# Mutating a nanobody against a carboxymuconolactone decarboxylase family protein

The target was a carboxymuconolactone decarboxylase family protein from Xanthobacter oligotrophicus.

Target sequence: MSVQALASSPAQDAGTALTPSERDRYDANYIALFGDVSENAHRRWEVTDRLGRTDLVRLIEDLRIKAIHENSLGIKVQQLVQFGQLVALGKKPAAEHHAQAALKAGATVDELLGVVETAFITGGVPAYSLGIEIIAALEPAPAR

Starting nanobody, numbered sequentially rather than by an antibody scheme: EVQLVESGGGLVQAGGSLRLSCVASGITISTRFMAWYRQPPGNERDWVATISRDYTNYADSVKGRFTVSRDNAKNTLYLQMNSLEPEDTATYYCWDIGSDIWGQGTLVTVSS

Co-folded model of the target and the binder:
Amino acid sequence: MSVQALASSPAQDAGTALTPSERDRYDANYIALFGDVSENAHRRWEVTDRLGRTDLVRLIEDLRIKAIHENSLGIKVQQLVQFGQLVALGKKPAAEHHAQAALKAGATVDELLGVVETAFITGGVPAYSLGIEIIAALEPAPAR
Amino acid sequence: EVQLVESGGGLVQAGGSLRLSCVASGITISTRFMAWYRQPPGNERDWVATISRDYTNYADSVKGRFTVSRDNAKNTLYLQMNSLEPEDTATYYCWDIGSDIWGQGTLVTVSS
């Protein structure tokens, strides 16, 4: 066993930029939910990699994978809850993505509307109006 | 020790079918976040399909032709591949994403 083999261990890279394998694993979450990588996540990783702050990114992405995919609610309900929280927080681009992910996971437009109505209780008319806007933009015309 | 072992690869004619198996040991896969990836010769690893608890999703290039499933009694993940094309030639890997454990891969060659 050589010094080079020891120097290459994953433990020695913990404080450095995300490895290709780590990027693939964290991308897998976004691909599973949205069918594609997240450009927002890539921008965050690029910035934190450049600034030497990748350790927290690893913890956040690992927690995100566990909280979404190992959640007792199942993917559909978990995405609906996340959509409603983002609507209440006023985070439109993220809320749009999670509305789409909920639909992919089998949610109905009626369920999205129920979530938006619930978000009104927490975030008031601005949250409700945002949620309605998102639903209107995502609702294709299934019947002509 | 957690292990994933793929099998079922081989040579098949275009238009044919194969079923790949990924047998897990040391971990129960029944609800886990798992995926199939493939690496064509000389290329990067590409996503094929994902299974998470009650949800499946597929790359556009395989949608309608490939089906991921699991058999909890056998602790096995499957990839059913139909209507195979030469572009499907690759080493196929199963991946338990939560634990970051990959199988060793099984080679699929689709001839024209």

Every structure and effect described here was computed, not measured.

## 1. T50A

The T50A mutant was predicted to bind more tightly than the starting design and became the incumbent. In CDR2, the threonine had rested against target A32, and alanine kept that contact. A methyl group seemed enough for so small a nonpolar partner, although the contacts did not explain the gain.

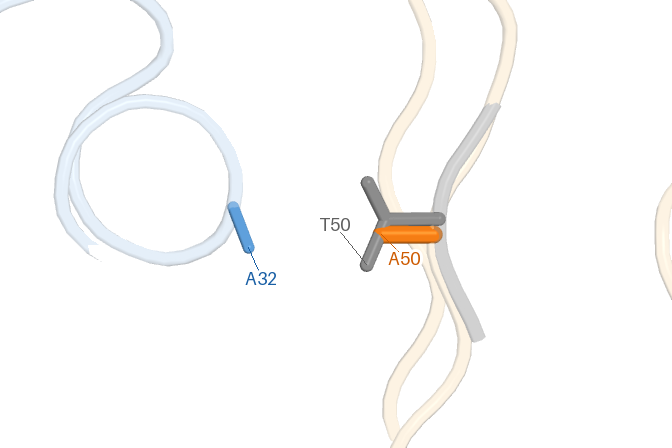
T50A beside target A32, with the old side chain in gray, the new one in orange and the target in blue. Only one of the repeated predictions is pictured each time, with dashes for its possible hydrogen bonds; the description keeps to bonds found in a majority of the models.

## 2. R53Y and D100N

Once R53Y and D100N were introduced, predicted binding loosened, so the incumbent stayed. R53 in CDR2 had hydrogen-bonded to the backbone of target N71, while D100 in CDR3 had lain against target R25. The mutant could not be placed reliably. Losing arginine's flexible donor group or the negative charge beside target R25 may have hurt, but the two effects could not be separated.

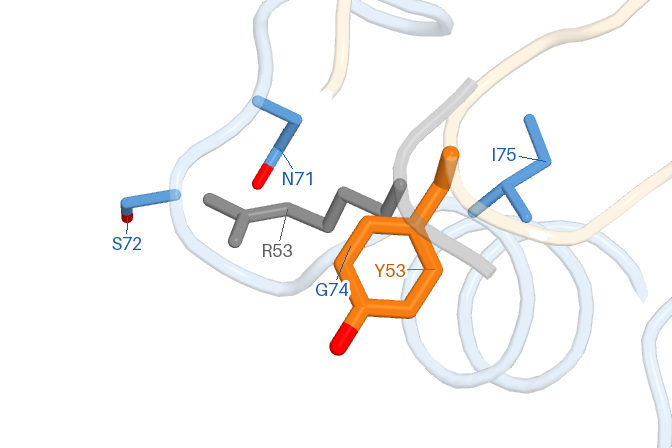
R53Y with target N71, S72, G74 and I75.

## 3. F33N and D100S

For F33N with D100S, the computed verdict on binding was strongly unfavorable, and both swaps were dropped. F33 in CDR1 had covered a helical patch formed by target A28, N29, A32, I65 and H69. A small polar amide would probably cover it poorly, and serine took away the binder's charge next to target R25. Both explanations were inferences, since no dependable binding arrangement emerged.

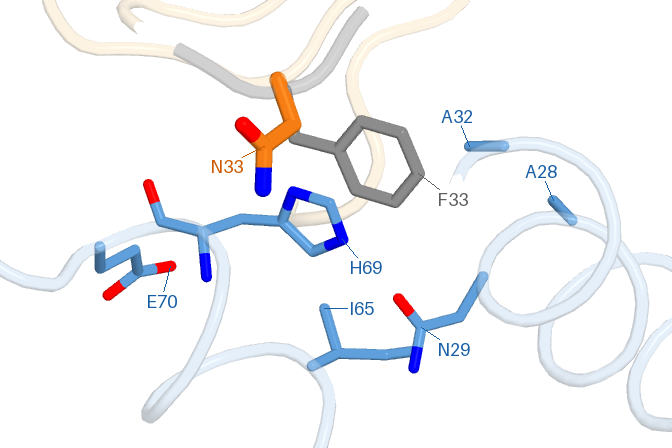
F33N overlaid on the earlier design's pose, with target A28, N29, A32, I65, H69 and E70.

## 4. Y55W and D100F

The binder with Y55W and D100F was a far weaker predicted hit than the incumbent and was set aside. Y55 in CDR2 had hydrogen-bonded to the backbone of target A32 while touching target A32, I75, K104 and A105. Tryptophan brought a larger ring without the hydroxyl, and phenylalanine removed the acid near target R25. Either could have been costly; the mutant's position was too uncertain to tell.

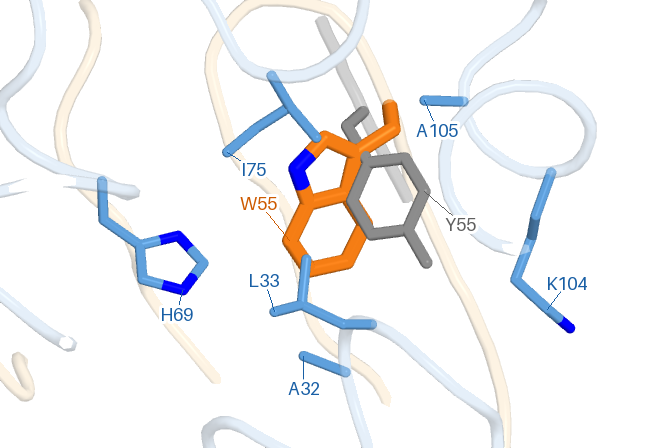
Y55W overlaid on the earlier design's pose, with target A32, L33, H69, I75, K104 and A105.

## 5. F33W

F33W was predicted to bind much more loosely than the incumbent and was not kept. This swap came alone, so the loss belonged to binder position 33. Phenylalanine had fitted among target A28, N29, A32, I65 and H69, whereas tryptophan gave no convincing complex. Aromatic character was apparently not enough, and the indole may have been too large for the space.

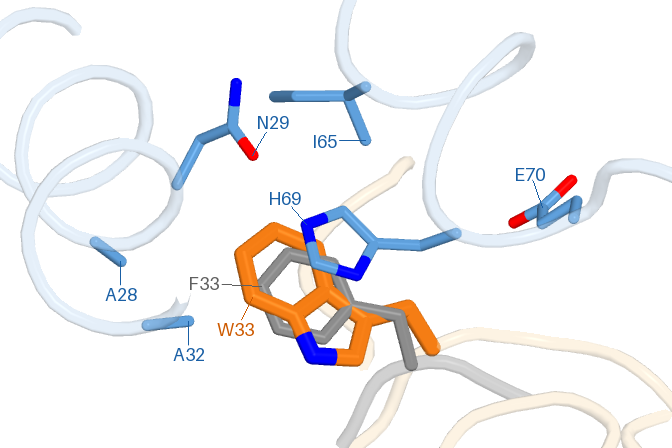
F33W with target A28, N29, A32, I65, H69 and E70.

## 6. I97V and G98W

With I97V and G98W in CDR3, the binder was expected to hold the target more tightly, and both swaps were carried forward. Valine preserved isoleucine's backbone hydrogen bond to target R25 and its contact with target A28. Binder G98 had only grazed target R25, but W98 bonded to it through the binder backbone and lay against target D62, I65 and K66. Binder D100 also gained a hydrogen bond to target S21.

A broad ring suits an isoleucine and the aliphatic stem of a lysine, which made the added surface a plausible contributor, though this mutant did not isolate it.

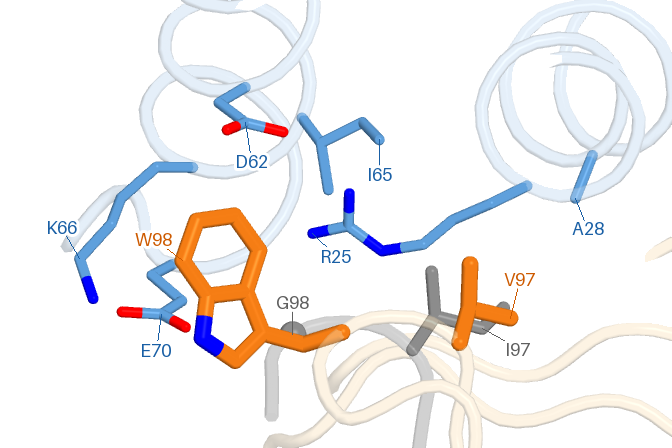
I97V and G98W with target R25, A28, D62, I65, K66 and E70.

## 7. W98N

For W98N, the predicted effect on binding was unfavorable, so tryptophan stayed. Asparagine retained the backbone hydrogen bond to target R25 and added one to target E70, but gave up the packing against target D62, I65 and K66. The new polar contact, presumably competing with water, did not seem to repay the lost surface. This supported a role for the ring itself.

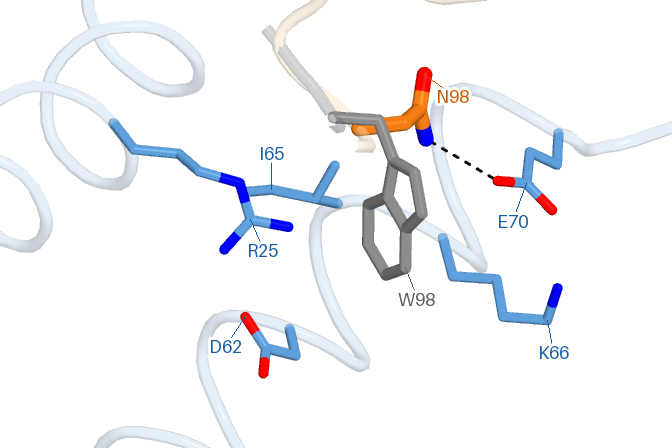
W98N with target R25, D62, I65, K66 and E70.

## 8. F33N and Y55I

Carrying F33N and Y55I, the nanobody was modelled as a much weaker binder, and the incumbent stood. In the incumbent, F33 touched target A28, N29, A32 and H69, and Y55 reached from target A32 to I75, K104 and A105. The mutant found no trustworthy placement. Removing both rings, along with the tyrosine hydroxyl, probably stripped away much of the support around target A32.

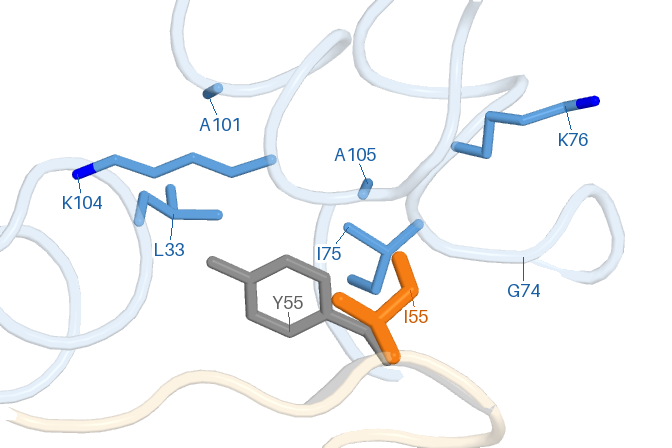
Y55I overlaid on the earlier design's pose, with target L33, G74, I75, K76, A101, K104 and A105.

## 9. F33Y and Y55T

The mutant combining F33Y and Y55T came out far looser in the prediction and was discarded. Its new contacts could not be read with confidence. Tyrosine added a hydroxyl where binder F33 had met a partly nonpolar patch, and threonine was probably too short to span target A32 and I75 as binder Y55 had. Whether F33Y alone would have been tolerated remained open.

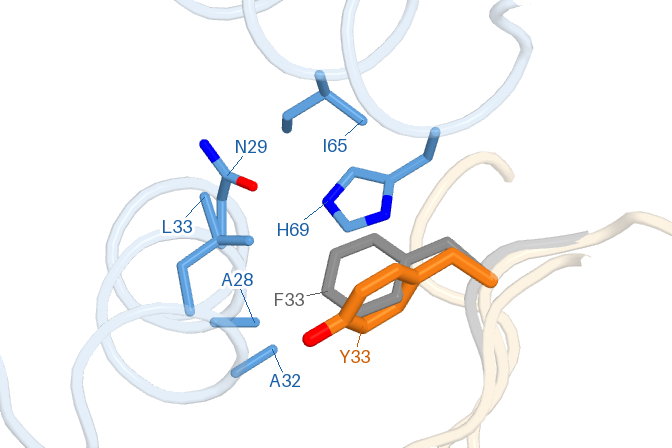
F33Y overlaid on the earlier design's pose, with target A28, N29, A32, L33, I65 and H69.

## 10. A50T and S99N

Once A50T and S99N were made, modelled binding tightened, giving a new incumbent. The restored threonine touched target A32 just as alanine had, and neither residue at CDR3 position 99 made a lasting target contact. Elsewhere, binder F33, W47 and W95 picked up packing against target I65, G35 and D24, respectively, while binder S52 lost touch with target I75.

A small resettling of the interface may have been responsible. Since alanine had been favored in the first mutant, threonine could not be called generally better; S99N or the altered CDR3 around it may have mattered.

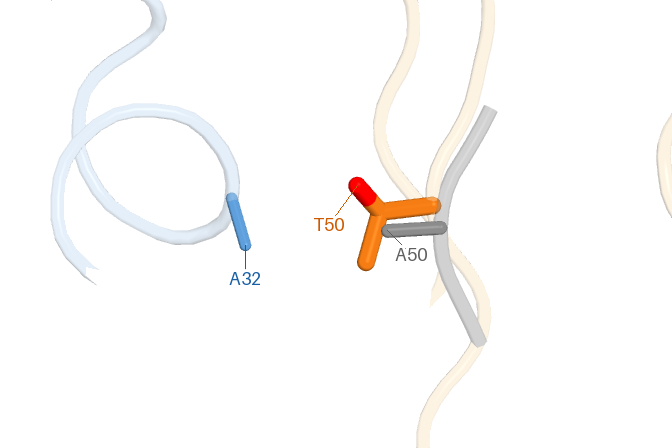
A50T beside target A32.

## 11. F33I and S52R

For F33I with S52R, the binding prediction was heavily unfavorable, and neither swap was retained. S52 in CDR2 had touched and hydrogen-bonded to target H69, which binder F33 also contacted. Arginine may have crowded that spot, and a branched isoleucine may have been a poor substitute for a flat ring. Without a credible model of the complex, neither idea could be checked.

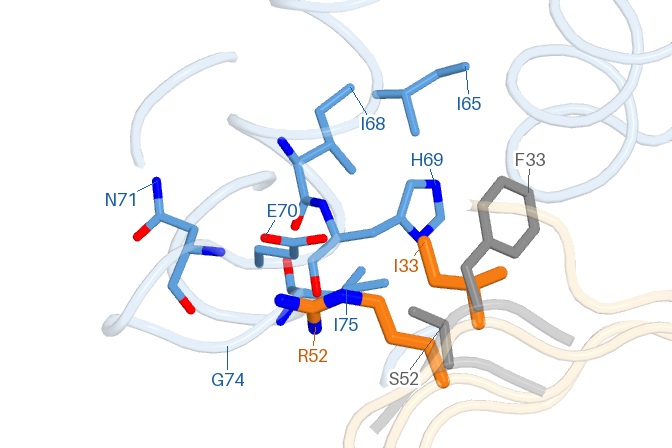
F33I and S52R overlaid on the earlier design's pose, with target I65, I68, H69, E70, N71, G74 and I75.

## 12. F33V and R53N

The binder with F33V and R53N was computed to be a far weaker hit, leaving the incumbent unchanged. Both side chains became shorter, and the mutant's placement was uncertain. Valine probably could not bridge target A28 and A32 to I65 and H69 as phenylalanine had, while asparagine may have fallen short of the target N71 backbone that arginine had reached.

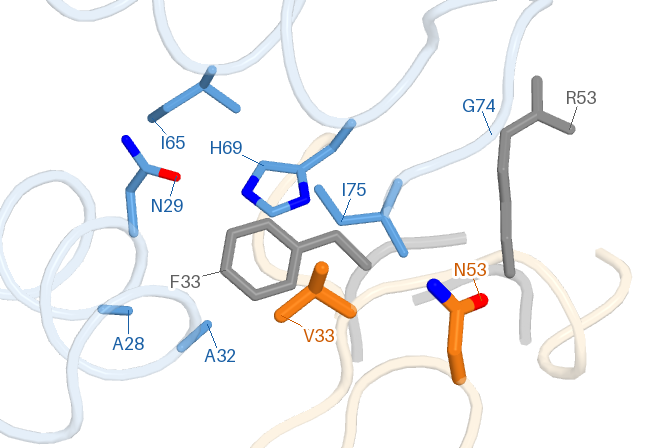
F33V and R53N with target A28, N29, A32, I65, H69, G74 and I75.

## 13. T31N and R32K

The mutant with T31N and R32K was predicted to be tighter than the incumbent and replaced it. These CDR1 swaps kept a polar group at position 31 and a positive charge at 32. Binder N31 only brushed target H69, as threonine had, and binder K32 had no persistent target partner, like the arginine before it. The contacts offered no explanation for the improvement.

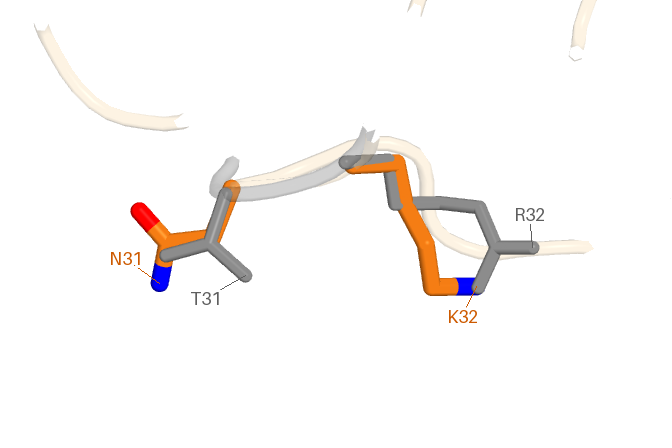
T31N and R32K, with no target residue close enough to be drawn.

## 14. W98L and D100S

With W98L and D100S in place, expected binding became much looser, and the pair was rejected. Leucine kept the backbone hydrogen bond to target R25 and the packing against target I65 and K66, but no longer reached target D62. Serine lost aspartate's hydrogen bond to target S21 and only skimmed target S21 and R25. Binder V97 also lost its backbone bond to target R25. The CDR3 grip thus appeared to loosen along its length, though neither swap could be blamed alone.

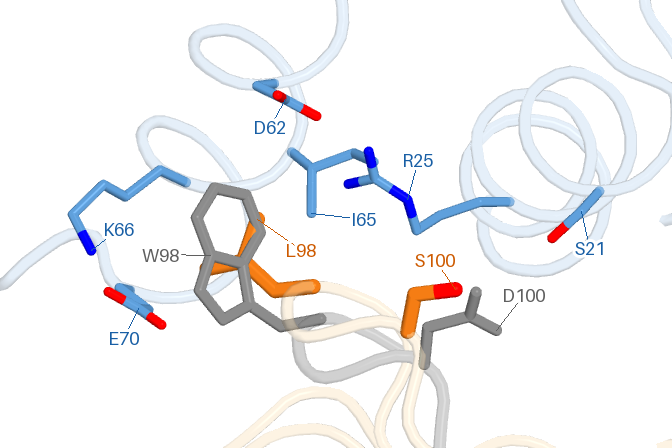
W98L and D100S with target S21, R25, D62, I65, K66 and E70.

## 15. F33L and S52R

For F33L with S52R, the modelled verdict on binding was sharply unfavorable, and the incumbent was kept. No reliable pose replaced the one in which binder F33 and S52 had both met target H69. Leucine fared much as isoleucine had, but both mutants carried S52R, so the cause could have been the missing ring, the bulky arginine or both.

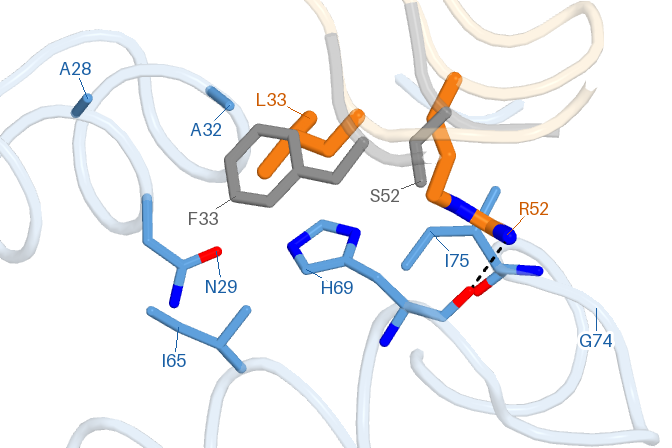
F33L and S52R with target A28, N29, A32, I65, H69, G74 and I75.

## The resulting design and what the target wanted

The best design was mutant 13, which differed from the start by T31N, R32K, I97V, G98W and S99N, with position 50 back at threonine. It was predicted to bind far better than the starting nanobody, and its interface was modelled with confidence.

Final sequence: EVQLVESGGGLVQAGGSLRLSCVASGITISNKFMAWYRQPPGNERDWVATISRDYTNYADSVKGRFTVSRDNAKNTLYLQMNSLEPEDTATYYCWDVWNDIWGQGTLVTVSS

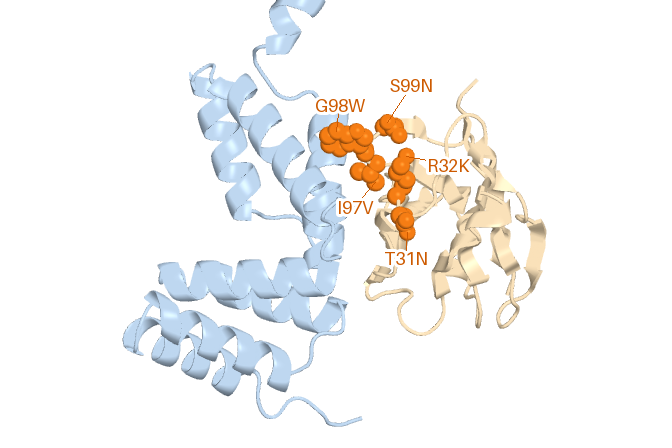
The whole final complex, with the target in pale blue, the binder in pale orange and the side chains that differ from the start as orange spheres.

The predictions favored aromatic side chains laid against the target's helices, with hydrogen bonds around them. Binder position 33 did best as phenylalanine, over target A28, N29, A32, I65 and H69. Every mutant that replaced it fared far worse, although only tryptophan was tried alone. Binder position 98 did best as tryptophan, across target D62, I65 and K66. Nearby, binder W95 and V97 met target R25 and A28, and an acidic D100 met target S21 and R25.

In CDR2, the predictions favored keeping a small polar S52 at target H69, a long donor in R53 at the target N71 backbone, and the ring and hydroxyl of Y55 at target A32. These preferences, like that for D100, rested on paired swaps. Binder W47 and N57 also contacted the target but were never varied, while position 50 accepted alanine or threonine.

The changes to avoid, by these predictions, were replacing binder F33, trading the W98 ring for a smaller side chain, and disturbing the hydrogen-bonding side chains of CDR2 and CDR3. The favored designs kept those features, covered more of the target with CDR3, and had room to vary at peripheral binder positions 31, 32 and 99.